# Mutating an antibody Fv against a CSD domain-containing protein

The target, a CSD domain-containing protein (residues written without a prefix): MPTGTVKWFNTTKGYGFIAPEGGGSDVFVHISAVERSGLTGLADDQKVSFELAEGRDGRQMASDLKLL

The starting Fv (heavy chain H:, light chain L:, each numbered sequentially): VH: QVQLLESGGKLVKPGGSLRLSCAASGFTISDYLMIWIRQAPGKGLEWISYIFADLSVGIYADSLMGRFTISRDNAKNSLYLQMNSLRTEDTAVYYCARRKLQRNSKGESETFIDHWGQGTLVTVSS VL: DIVMTQSPLSLPVTPGEPASISCRSSQSLLDTNGKTYLEWYLQKPGQSPQLLIYLVSKRYSGVPDRFSGSGSGTDFTLKISRVEAEDAGVYYCMQMNIESITFGGGTKVEIK

Predicted starting complex, target first:
């Protein structure tokens, strides 16, 4: 299970980014994935676990989020 | 067959606003990641914004600092760029572009910009 | 933010001779999915840009095999094995990650 730390999340814009544990590129997360995970938003510096799902553009995005 | 036609470029004064349009034909615009890119006269290419295929979420170049908004109208099969607080350095040819997704023989996703429009000229001058 | 630096800025070439264009990124372009979204575009005089190479080294449909791309991490190269008159124009490298798209400054290839 990938894990990371929320870099920032903006509920007005409807998206944010997670810094993955172990480095690498930040992972995009859309508010719809946050809501499907039973959450209303993500706080800066919140540790999370997540799955990677491929969007229609072929890029991976966070899904199935859980607060750690 | 696949065509992208930008329109709406004209002369505007600094501080003004302008909406650019990009009419898509030969494909359904909501199936693709769509991009705005500009080129100032005699200069290189500069990315402005893109919008996800399956989400109404725009990502923007930091240099624009909230002055521009990308949007899509699926009923009109069109992409838009709303430009506010225009500056002389916004003078450029503005292109829309389509980012295609395909799968190779191994089933792996590949993506790239396969079509660009002809561009529309925006001139910002007093 | 990722900075893309191309060299040279201008490249006069005699027809039939090879050309090589360098593109360097300020950080690794390796994405979390193991792919590198580094692309090369050609803008011929008076035209919109056109795709040559995607995923570092894959030629787009219809692009002649005299064009080849290579590199990894932060260092990338476009080579033209035998330059033809129709290859004149400005070449741009481009990176895309989910946060941004960044172009190099361009390399103008001129036929002498």
């Amino acid at each position: 299970m990938p894990t990371g730390t929320v870099k920032w999340f903006n509920t007005t814009k409807g998206y944010g980014f997670i810094a993955p544990e172990g480095g690498g590129s930040d992972v995009f997360v859309h508010i719809s994935a946050v809501e499907r995970s039973g959450l209303t938003g993500l706080a800066d510096d919140q540790k999370v676990s997540f799955e990677l799902a491929e969007g229609r553009d072929g890029r991976q995005m966070a899904s199935d989020l859980k607060l750690l | 067959q696949v065509q992208l036609l930008e329109s709406g470029g004209k002369l505007v004064k600094p501080g003004g606003s302008l909406r650019l349009s990009c009419a898509a034909s030969g494909f359904t615009i909501s199936d693709y990641l769509m991009i705005w890119i500009r080129q100032a006269p005699g200069k290189g290419l500069e990315w402005i914004s893109y919008i996800f295929a399956d989400l109404s979420v725009g990502i923007y170049a930091d240099s624009l600092m909230g002055r521009f908004t990308i949007s899509r109208d699926n009923a009109k099969n069109s992409l838009y760029l709303q430009m506010n607080s225009l500056r002389t350095e916004d003078t450029a040819v503005y292109y829309c572009a389509r980012r295609k997704l395909q799968r190779n023989s191994k089933g792996e996703s590949e993506t790239f910009i396969d079509h660009w429009g002809q561009g529309t000229l925006v001139t910002v001058s007093s | 933010d990722i900075v893309m630096t191309q060299s040279p800025l201008s490249l006069p070439v005699t027809p039939g001779e090879p050309a090589s264009i360098s593109c360097r990124s300020s950080q690794s372009l390796l994405d979390t999915n193991g792919k590198t979204y580094l692309e090369w575009y050609l803008q011929k005089p008076g035209q919109s840009p056109q795709l040559l190479i995607y995923l570092v080294s894959k030629r787009y449909s219809g692009v002649p095999d005299r064009f080849s791309g290579s590199g990894s991490g932060t260092d990338f190269t476009l080579k033209i094995s035998r330059v033809e008159a129709e290859d004149a124009g400005v070449y741009y490298c481009m990176q895309m990650n989910i946060e941004s798209i960044t172009f190099g400054g361009g390399t103008k290839v001129e036929i002498k």

Every structure and outcome here is a computed prediction, and none has been checked by experiment.

## Variant 1: H:Asp54 to Tyr, H:Ile59 to Leu, H:Leu101 to Phe, L:Asp31 to Ser

In the starting design, H:Asp54 lies against the target's Arg56, H:Ile59 against Tyr15, and H:Leu101 against Asp57 and Gly58. L:Asp31 forms a salt bridge with Arg59.

With all four replaced, predicted affinity falls, and the start remains the running best. No reliable pose emerges, so the cause is unclear, though removing two acids beside target arginines may contribute.

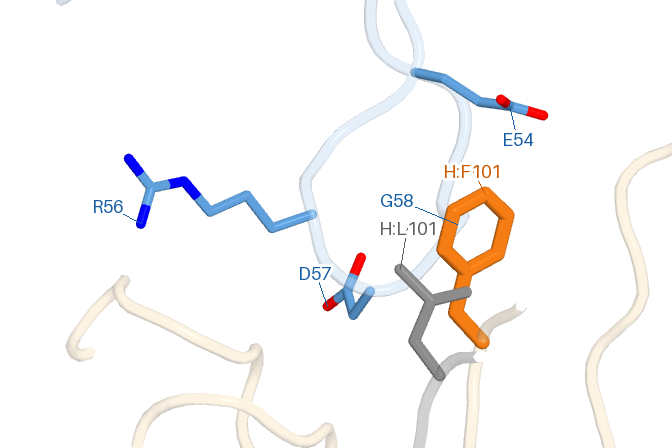
H:Leu101 to Phe near Glu54, Arg56, Asp57 and Gly58, with the old side chain gray, the new one orange and the target's residues blue. Only one of the repeated predictions is pictured each time, with dashes for its possible hydrogen bonds; the text counts only contacts that most of the models share.

## Variant 2: H:Phe52 to Asn, L:Asn33 to Leu

H:Phe52, in CDR-H2, rests on Phe28, Asp57 and Met61, while L:Asn33 only grazes Gly58.

This pair scores far below the running best and cannot be placed with confidence. A small amide probably makes a poor substitute for a ring on hydrophobic Phe28 and Met61, although neither mutation is tested alone.

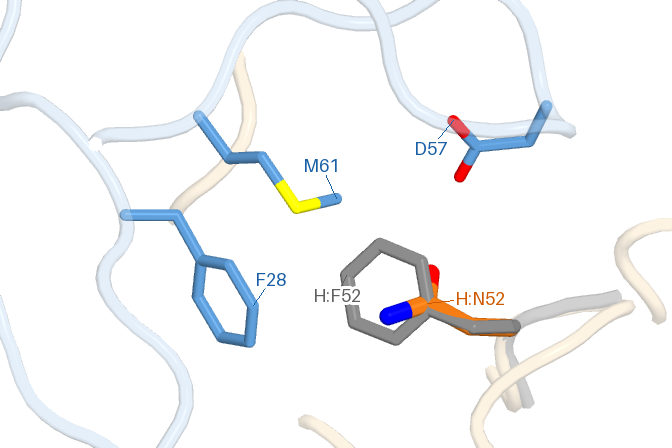
H:Phe52 to Asn beside the target's Phe28, Asp57 and Met61.

## Variant 3: H:Leu101 to Ile, H:Arg103 to Val

Both sit in CDR-H3, where H:Leu101 contacts Asp57 and Gly58 and H:Arg103 makes a salt bridge with Glu54.

The variant ranks lower. H:Ile101 keeps the same partners, but H:Val103 has no lasting contact, and H:Val57 slips off His30. Losing the charge pair is the likeliest cost, since valine is short and neutral.

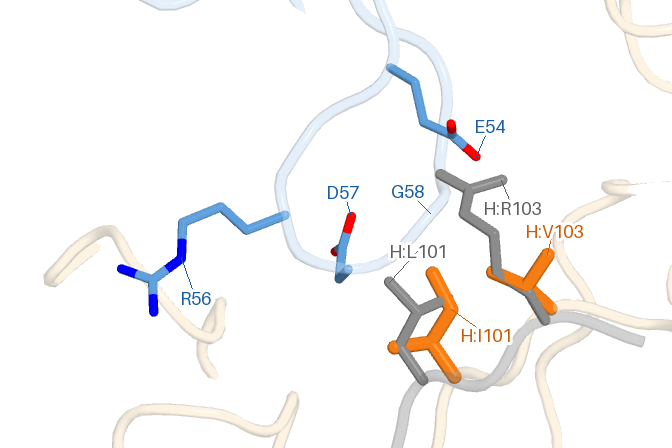
H:Leu101 to Ile and H:Arg103 to Val, with the target's Glu54, Asp57 and Gly58.

## Variant 4: H:Phe52 to Leu, H:Arg103 to Lys, H:Ser109 to Phe, L:Glu99 to Gln

H:Phe52 covers Phe28, Asp57 and Met61. H:Arg103 and H:Ser109 hold Glu54 by a salt bridge and a hydrogen bond, respectively, and L:Glu99 sits on Phe17 near the like-charged Asp26.

Predicted affinity falls sharply, with no dependable pose to inspect. Giving up the H:Phe52 ring while altering both partners of Glu54 may weaken separate anchors at once.

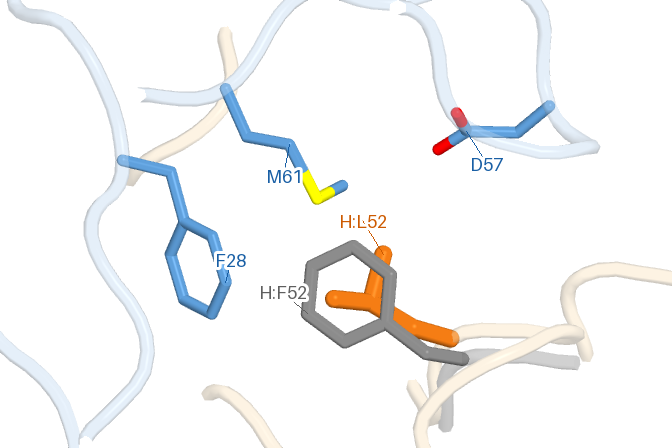
H:Phe52 to Leu next to the target's Phe28, Asp57 and Met61.

## Variant 5: H:Leu55 to Ile, L:Asp31 to His, L:Ile98 to Val, L:Glu99 to Arg

H:Leu55 touches His30 and Met61, and L:Asp31 pairs with Arg59. In CDR-L3, L:Ile98 meets Phe17 and Phe28, and L:Glu99 meets Phe17 close to Asp26.

The set scores below the running best, and its placement is uncertain. Arginine should suit the neighborhood of Asp26, so the loss may come from elsewhere, perhaps from removing the acid that pairs with Arg59.

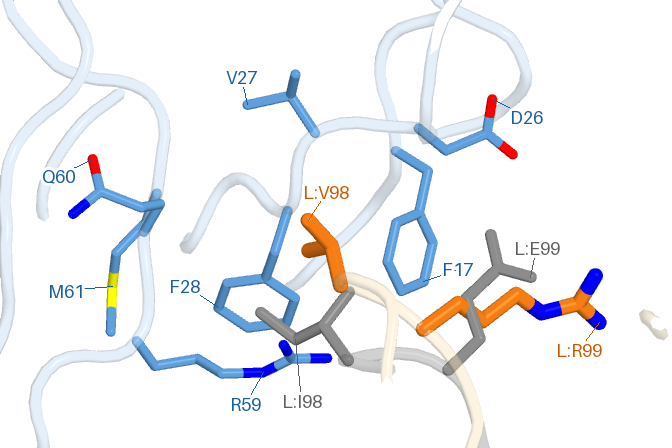
L:Ile98 to Val and L:Glu99 to Arg near the target's Phe17, Asp26 and Phe28.

## Variant 6: H:Ile59 to Val, L:Asn97 to Asp

H:Ile59 leans on Tyr15, and L:Asn97 just brushes Arg59.

Together these mutations rank lower and yield no trustworthy pose. Valine may cover less of the tyrosine ring, but there are no contacts to confirm that.

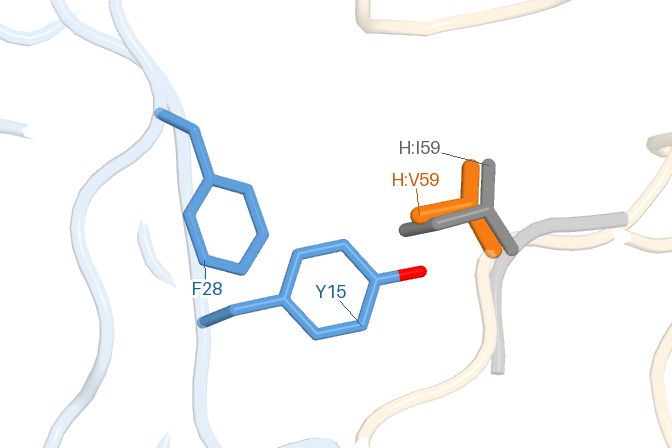
H:Ile59 to Val with the target's Tyr15 and Phe28.

## Variant 7: H:Val57 to Ile, L:Glu99 to Arg

H:Val57 nestles among Tyr15, Phe28 and His30. L:Glu99 rests on Phe17, with its negative charge near Asp26.

Predicted affinity rises, and both mutations enter the running best. H:Ile57 meets the same rings with a slightly larger side chain. L:Arg99 keeps Phe17 and forms a salt bridge with Asp26, despite approaching the positive Lys7, and H:Tyr50 now lies against Arg59. Fuller packing and the switch from repulsion to attraction could both help.

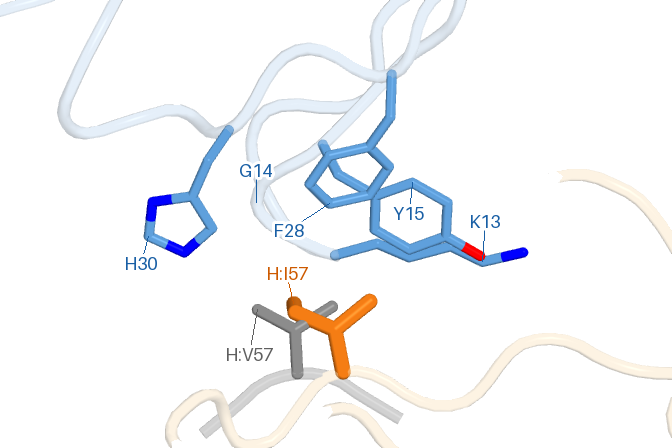
H:Val57 to Ile among the target's Tyr15, Phe28 and His30.

## Variant 8: H:Tyr50 to Leu, H:Phe52 to Tyr, L:Thr32 to Phe, L:Arg99 to Tyr

In the new running best, H:Tyr50 hydrogen bonds to Arg59 and L:Thr32 to Gln60. H:Phe52 covers Phe28 and Met61, and L:Arg99 engages Phe17 and Asp26.

The result ranks far lower, with no convincing pose. The new side chains give up both hydrogen bonding groups and the positive charge, and may push a hydroxyl into a hydrophobic patch. Any of these could matter.

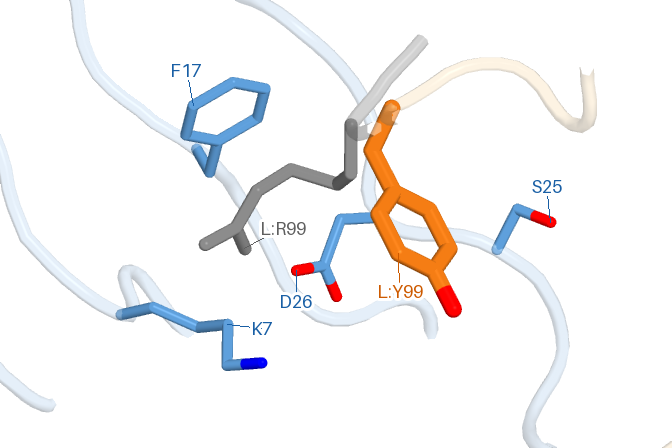
L:Arg99 to Tyr, overlaid on the earlier design's pose, near the target's Lys7, Phe17 and Asp26.

## Variant 9: H:Ser30 to Asn, H:Tyr50 to Met, H:Arg103 to Ile, L:Ile98 to Arg

H:Ser30 skims Arg56, H:Tyr50 hydrogen bonds to Arg59, and H:Arg103 pairs with Glu54. L:Ile98 contacts Phe17, Phe28 and Arg59.

A large fall in predicted affinity follows, and the pose is unresolved. Plausible causes include the two lost polar partners and a new positive charge close to Arg59.

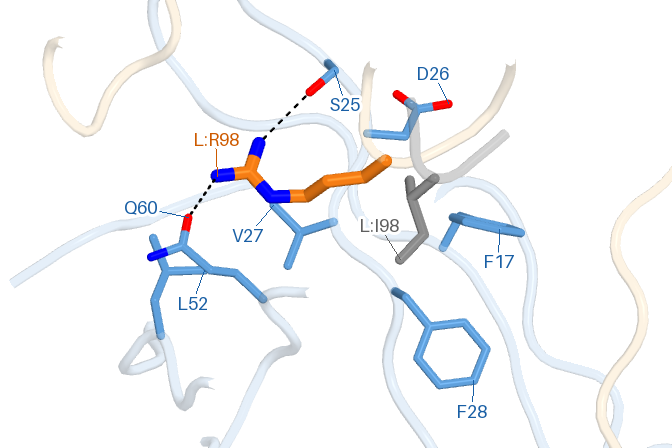
L:Ile98 to Arg with the target's Phe17, Asp26, Phe28 and Gln60.

## Variant 10: H:Thr111 to Asn, L:Thr32 to Leu

H:Thr111, in CDR-H3, has no consistent partner. L:Thr32, in CDR-L1, hydrogen bonds to Gln60.

This variant scores above the running best and replaces it. L:Leu32 trades the hydrogen bond for a hydrophobic patch of Pro20, Phe50 and Leu52, while H:Asn111 lightly touches Asp57, Gly58 and Arg59. H:Ala53 gains packing and a backbone hydrogen bond with Asp57, although H:Asp54 also ends up near that acid. Burying the leucine seems the likeliest benefit, but the pair shares the credit.

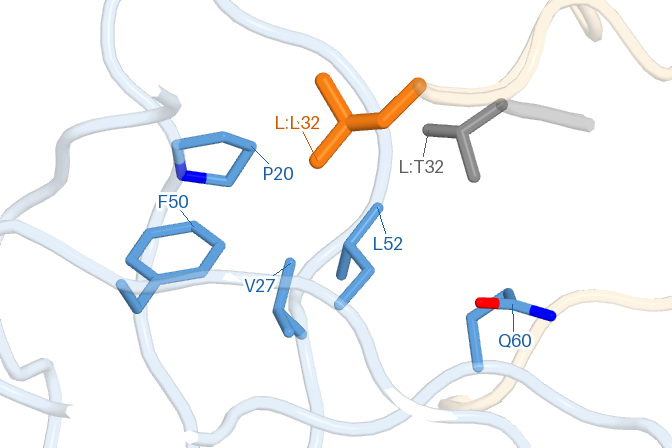
L:Thr32 to Leu near the target's Pro20, Phe50, Leu52 and Gln60.

## Variant 11: H:Leu33 to Ser, L:Ile98 to Pro

H:Leu33 lies against Asp57 and Arg59, and L:Ile98 against Phe17, Phe28 and Arg59.

Predicted affinity holds about level, so neither mutation is kept. H:Ser33 retains only Asp57, L:Pro98 shifts to Asp26, and other light-chain packing against Ser25 and Gln60 is lost. New contacts may compensate: H:Ile59 reaches Phe17, and backbone hydrogen bonds link H:Ala53 to Arg56 and H:Gly58 to Tyr15.

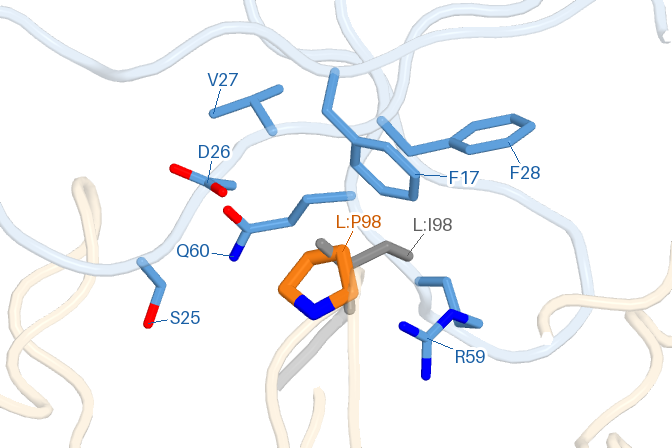
L:Ile98 to Pro beside the target's Phe17, Asp26, Phe28 and Arg59.

## Variant 12: H:Leu55 to Ile, H:Leu101 to Ser, L:Asp31 to Gln, L:Ile98 to Ala

H:Leu55 now contacts Phe28 and His30, and H:Leu101 still meets Asp57 and Gly58. L:Asp31 no longer has a stable partner, while L:Ile98 touches Phe17, Phe28 and Arg59.

The combination ranks higher, and all four mutations carry forward. H:Ile55 keeps both rings, H:Ser101 keeps Asp57, L:Gln31 grazes Ser25, and L:Ala98 makes only glancing contacts. H:Ile57 regains His30, while L:Asn33 loses a hydrogen bond to Gln60. Smaller side chains may let CDR-H2 settle better, but the contacts do not clearly explain the gain.

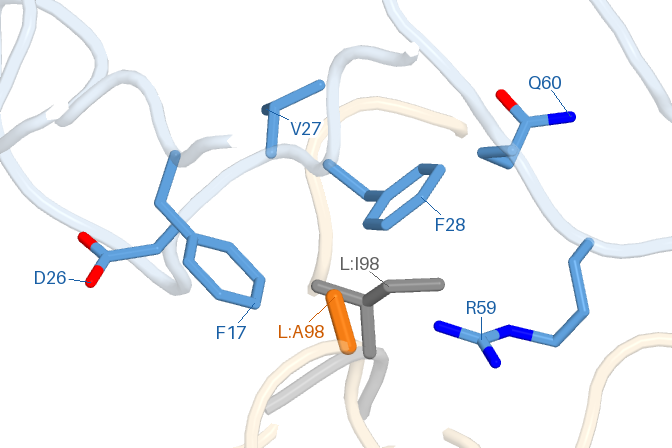
L:Ile98 to Ala with the target's Phe17, Asp26, Phe28 and Arg59.

## Variant 13: H:Tyr50 to Val, H:Ala53 to His

H:Tyr50 hydrogen bonds to Arg59. H:Ala53 sits against Asp57 and bonds to it through the backbone.

The pair scores far below the running best. H:Val50 hardly reaches Arg59, though the L:Ala98 backbone picks up a hydrogen bond there. H:His53 contacts Arg56 and Asp57 and bonds to the latter's backbone, but H:Ser30 and H:Asp54 lose their hydrogen bonds to Arg56. The missing tyrosine and crowding by histidine are both likely costs.

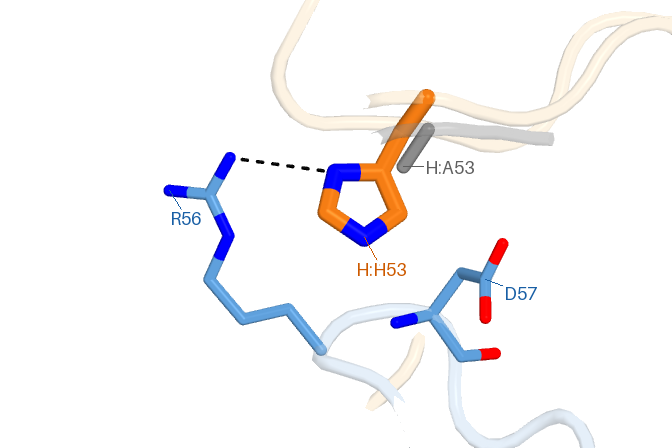
H:Ala53 to His next to the target's Arg56 and Asp57.

## Variant 14: H:Ile55 to Val, L:Asn33 to Leu, L:Met96 to Ile, L:Asn97 to Gln

H:Ile55 rests on Phe28 and His30, L:Asn33 on Gln60, L:Met96 on Arg59, and L:Asn97 on Ser25.

Predicted affinity falls steeply. H:Val55, L:Ile96 and L:Gln97 make only faint contacts, and while L:Leu33 adds Leu52, L:Leu32 loses Phe50. The looser packing apparently outweighs a new salt bridge from H:Asp54 to Arg56 and a backbone hydrogen bond from L:Ala98 to Arg59.

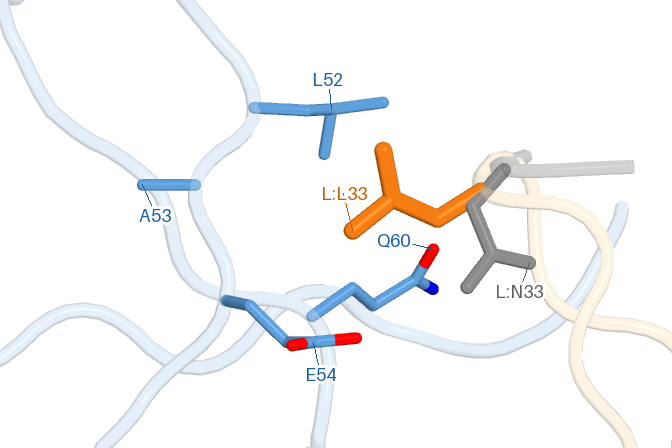
L:Asn33 to Leu near the target's Leu52, Glu54 and Gln60.

## Variant 15: H:Ser30 to Tyr, H:Asp54 to Asn, H:Ile57 to Leu, L:Arg99 to Thr

H:Ser30 and H:Asp54 hydrogen bond with Arg56, and H:Ile57 spans Tyr15, Phe28 and His30. By now L:Arg99 contacts only Phe17.

This variant ranks lower. H:Asn54 still bonds to Arg56 and L:Thr99 keeps Phe17, but H:Tyr30 finds no steady partner, H:Leu57 misses His30, and H:Ile55 leaves Phe28. Easing the repulsion between H:Asp54 and Asp57 seems insufficient to offset these losses.

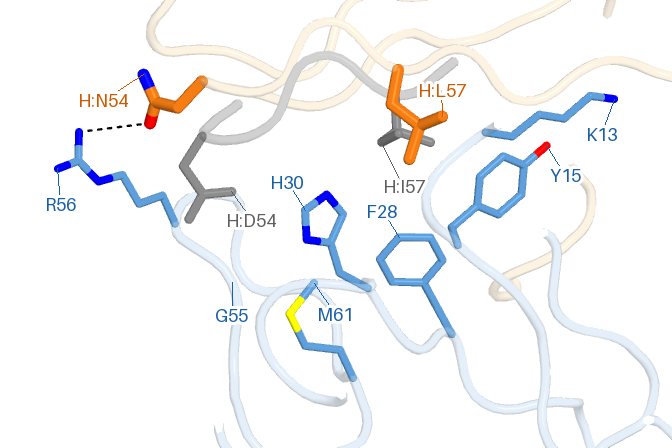
H:Ile57 to Leu and H:Asp54 to Asn, with the target's Tyr15, Phe28, His30 and Arg56.

## The final design and what the predictions favor

Variant 12 is the overall best and ranks far above the start. It carries H:Leu55 to Ile, H:Val57 to Ile, H:Leu101 to Ser, H:Thr111 to Asn, L:Asp31 to Gln, L:Thr32 to Leu, L:Ile98 to Ala and L:Glu99 to Arg.

Its sequence: VH: QVQLLESGGKLVKPGGSLRLSCAASGFTISDYLMIWIRQAPGKGLEWISYIFADISIGIYADSLMGRFTISRDNAKNSLYLQMNSLRTEDTAVYYCARRKSQRNSKGESENFIDHWGQGTLVTVSS VL: DIVMTQSPLSLPVTPGEPASISCRSSQSLLQLNGKTYLEWYLQKPGQSPQLLIYLVSKRYSGVPDRFSGSGSGTDFTLKISRVEAEDAGVYYCMQMNARSITFGGGTKVEIK

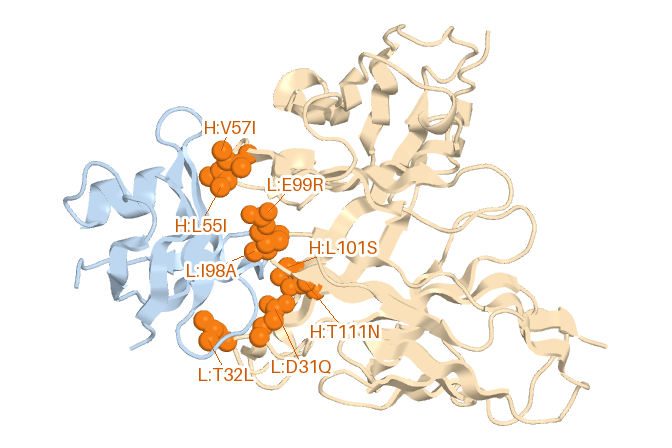
The final complex, with the target pale blue, the binder pale orange and side chains that differ from the start as orange spheres.

Because mutations always come in groups, each positional preference is an inference. The predictions favor a hydrophobic CDR-H2 over the target's Tyr15, Phe28, His30 and Met61, built from aromatic H:Phe52 and branched H:Ile55, H:Ile57 and H:Ile59. They also favor aliphatic L:Leu32 against Pro20, Phe50 and Leu52, and L:Arg99 in place of an acid beside Phe17, even though its salt bridge does not persist.

Along the target's charged stretch from Glu54 to Arg59, they favor matched partners: H:Arg103 and H:Ser109 for Glu54, H:Asp31 and H:Asp54 for Arg56, a small H:Ala53 for Asp57, and H:Tyr50 with L:Met96 for Arg59. Bulk appears dispensable at H:Ser101 and L:Ala98.

The changes to avoid are those that recur in lower-ranked variants: replacing H:Phe52 or H:Tyr50, giving up H:Arg103, and trimming the CDR-H2 isoleucines to valine.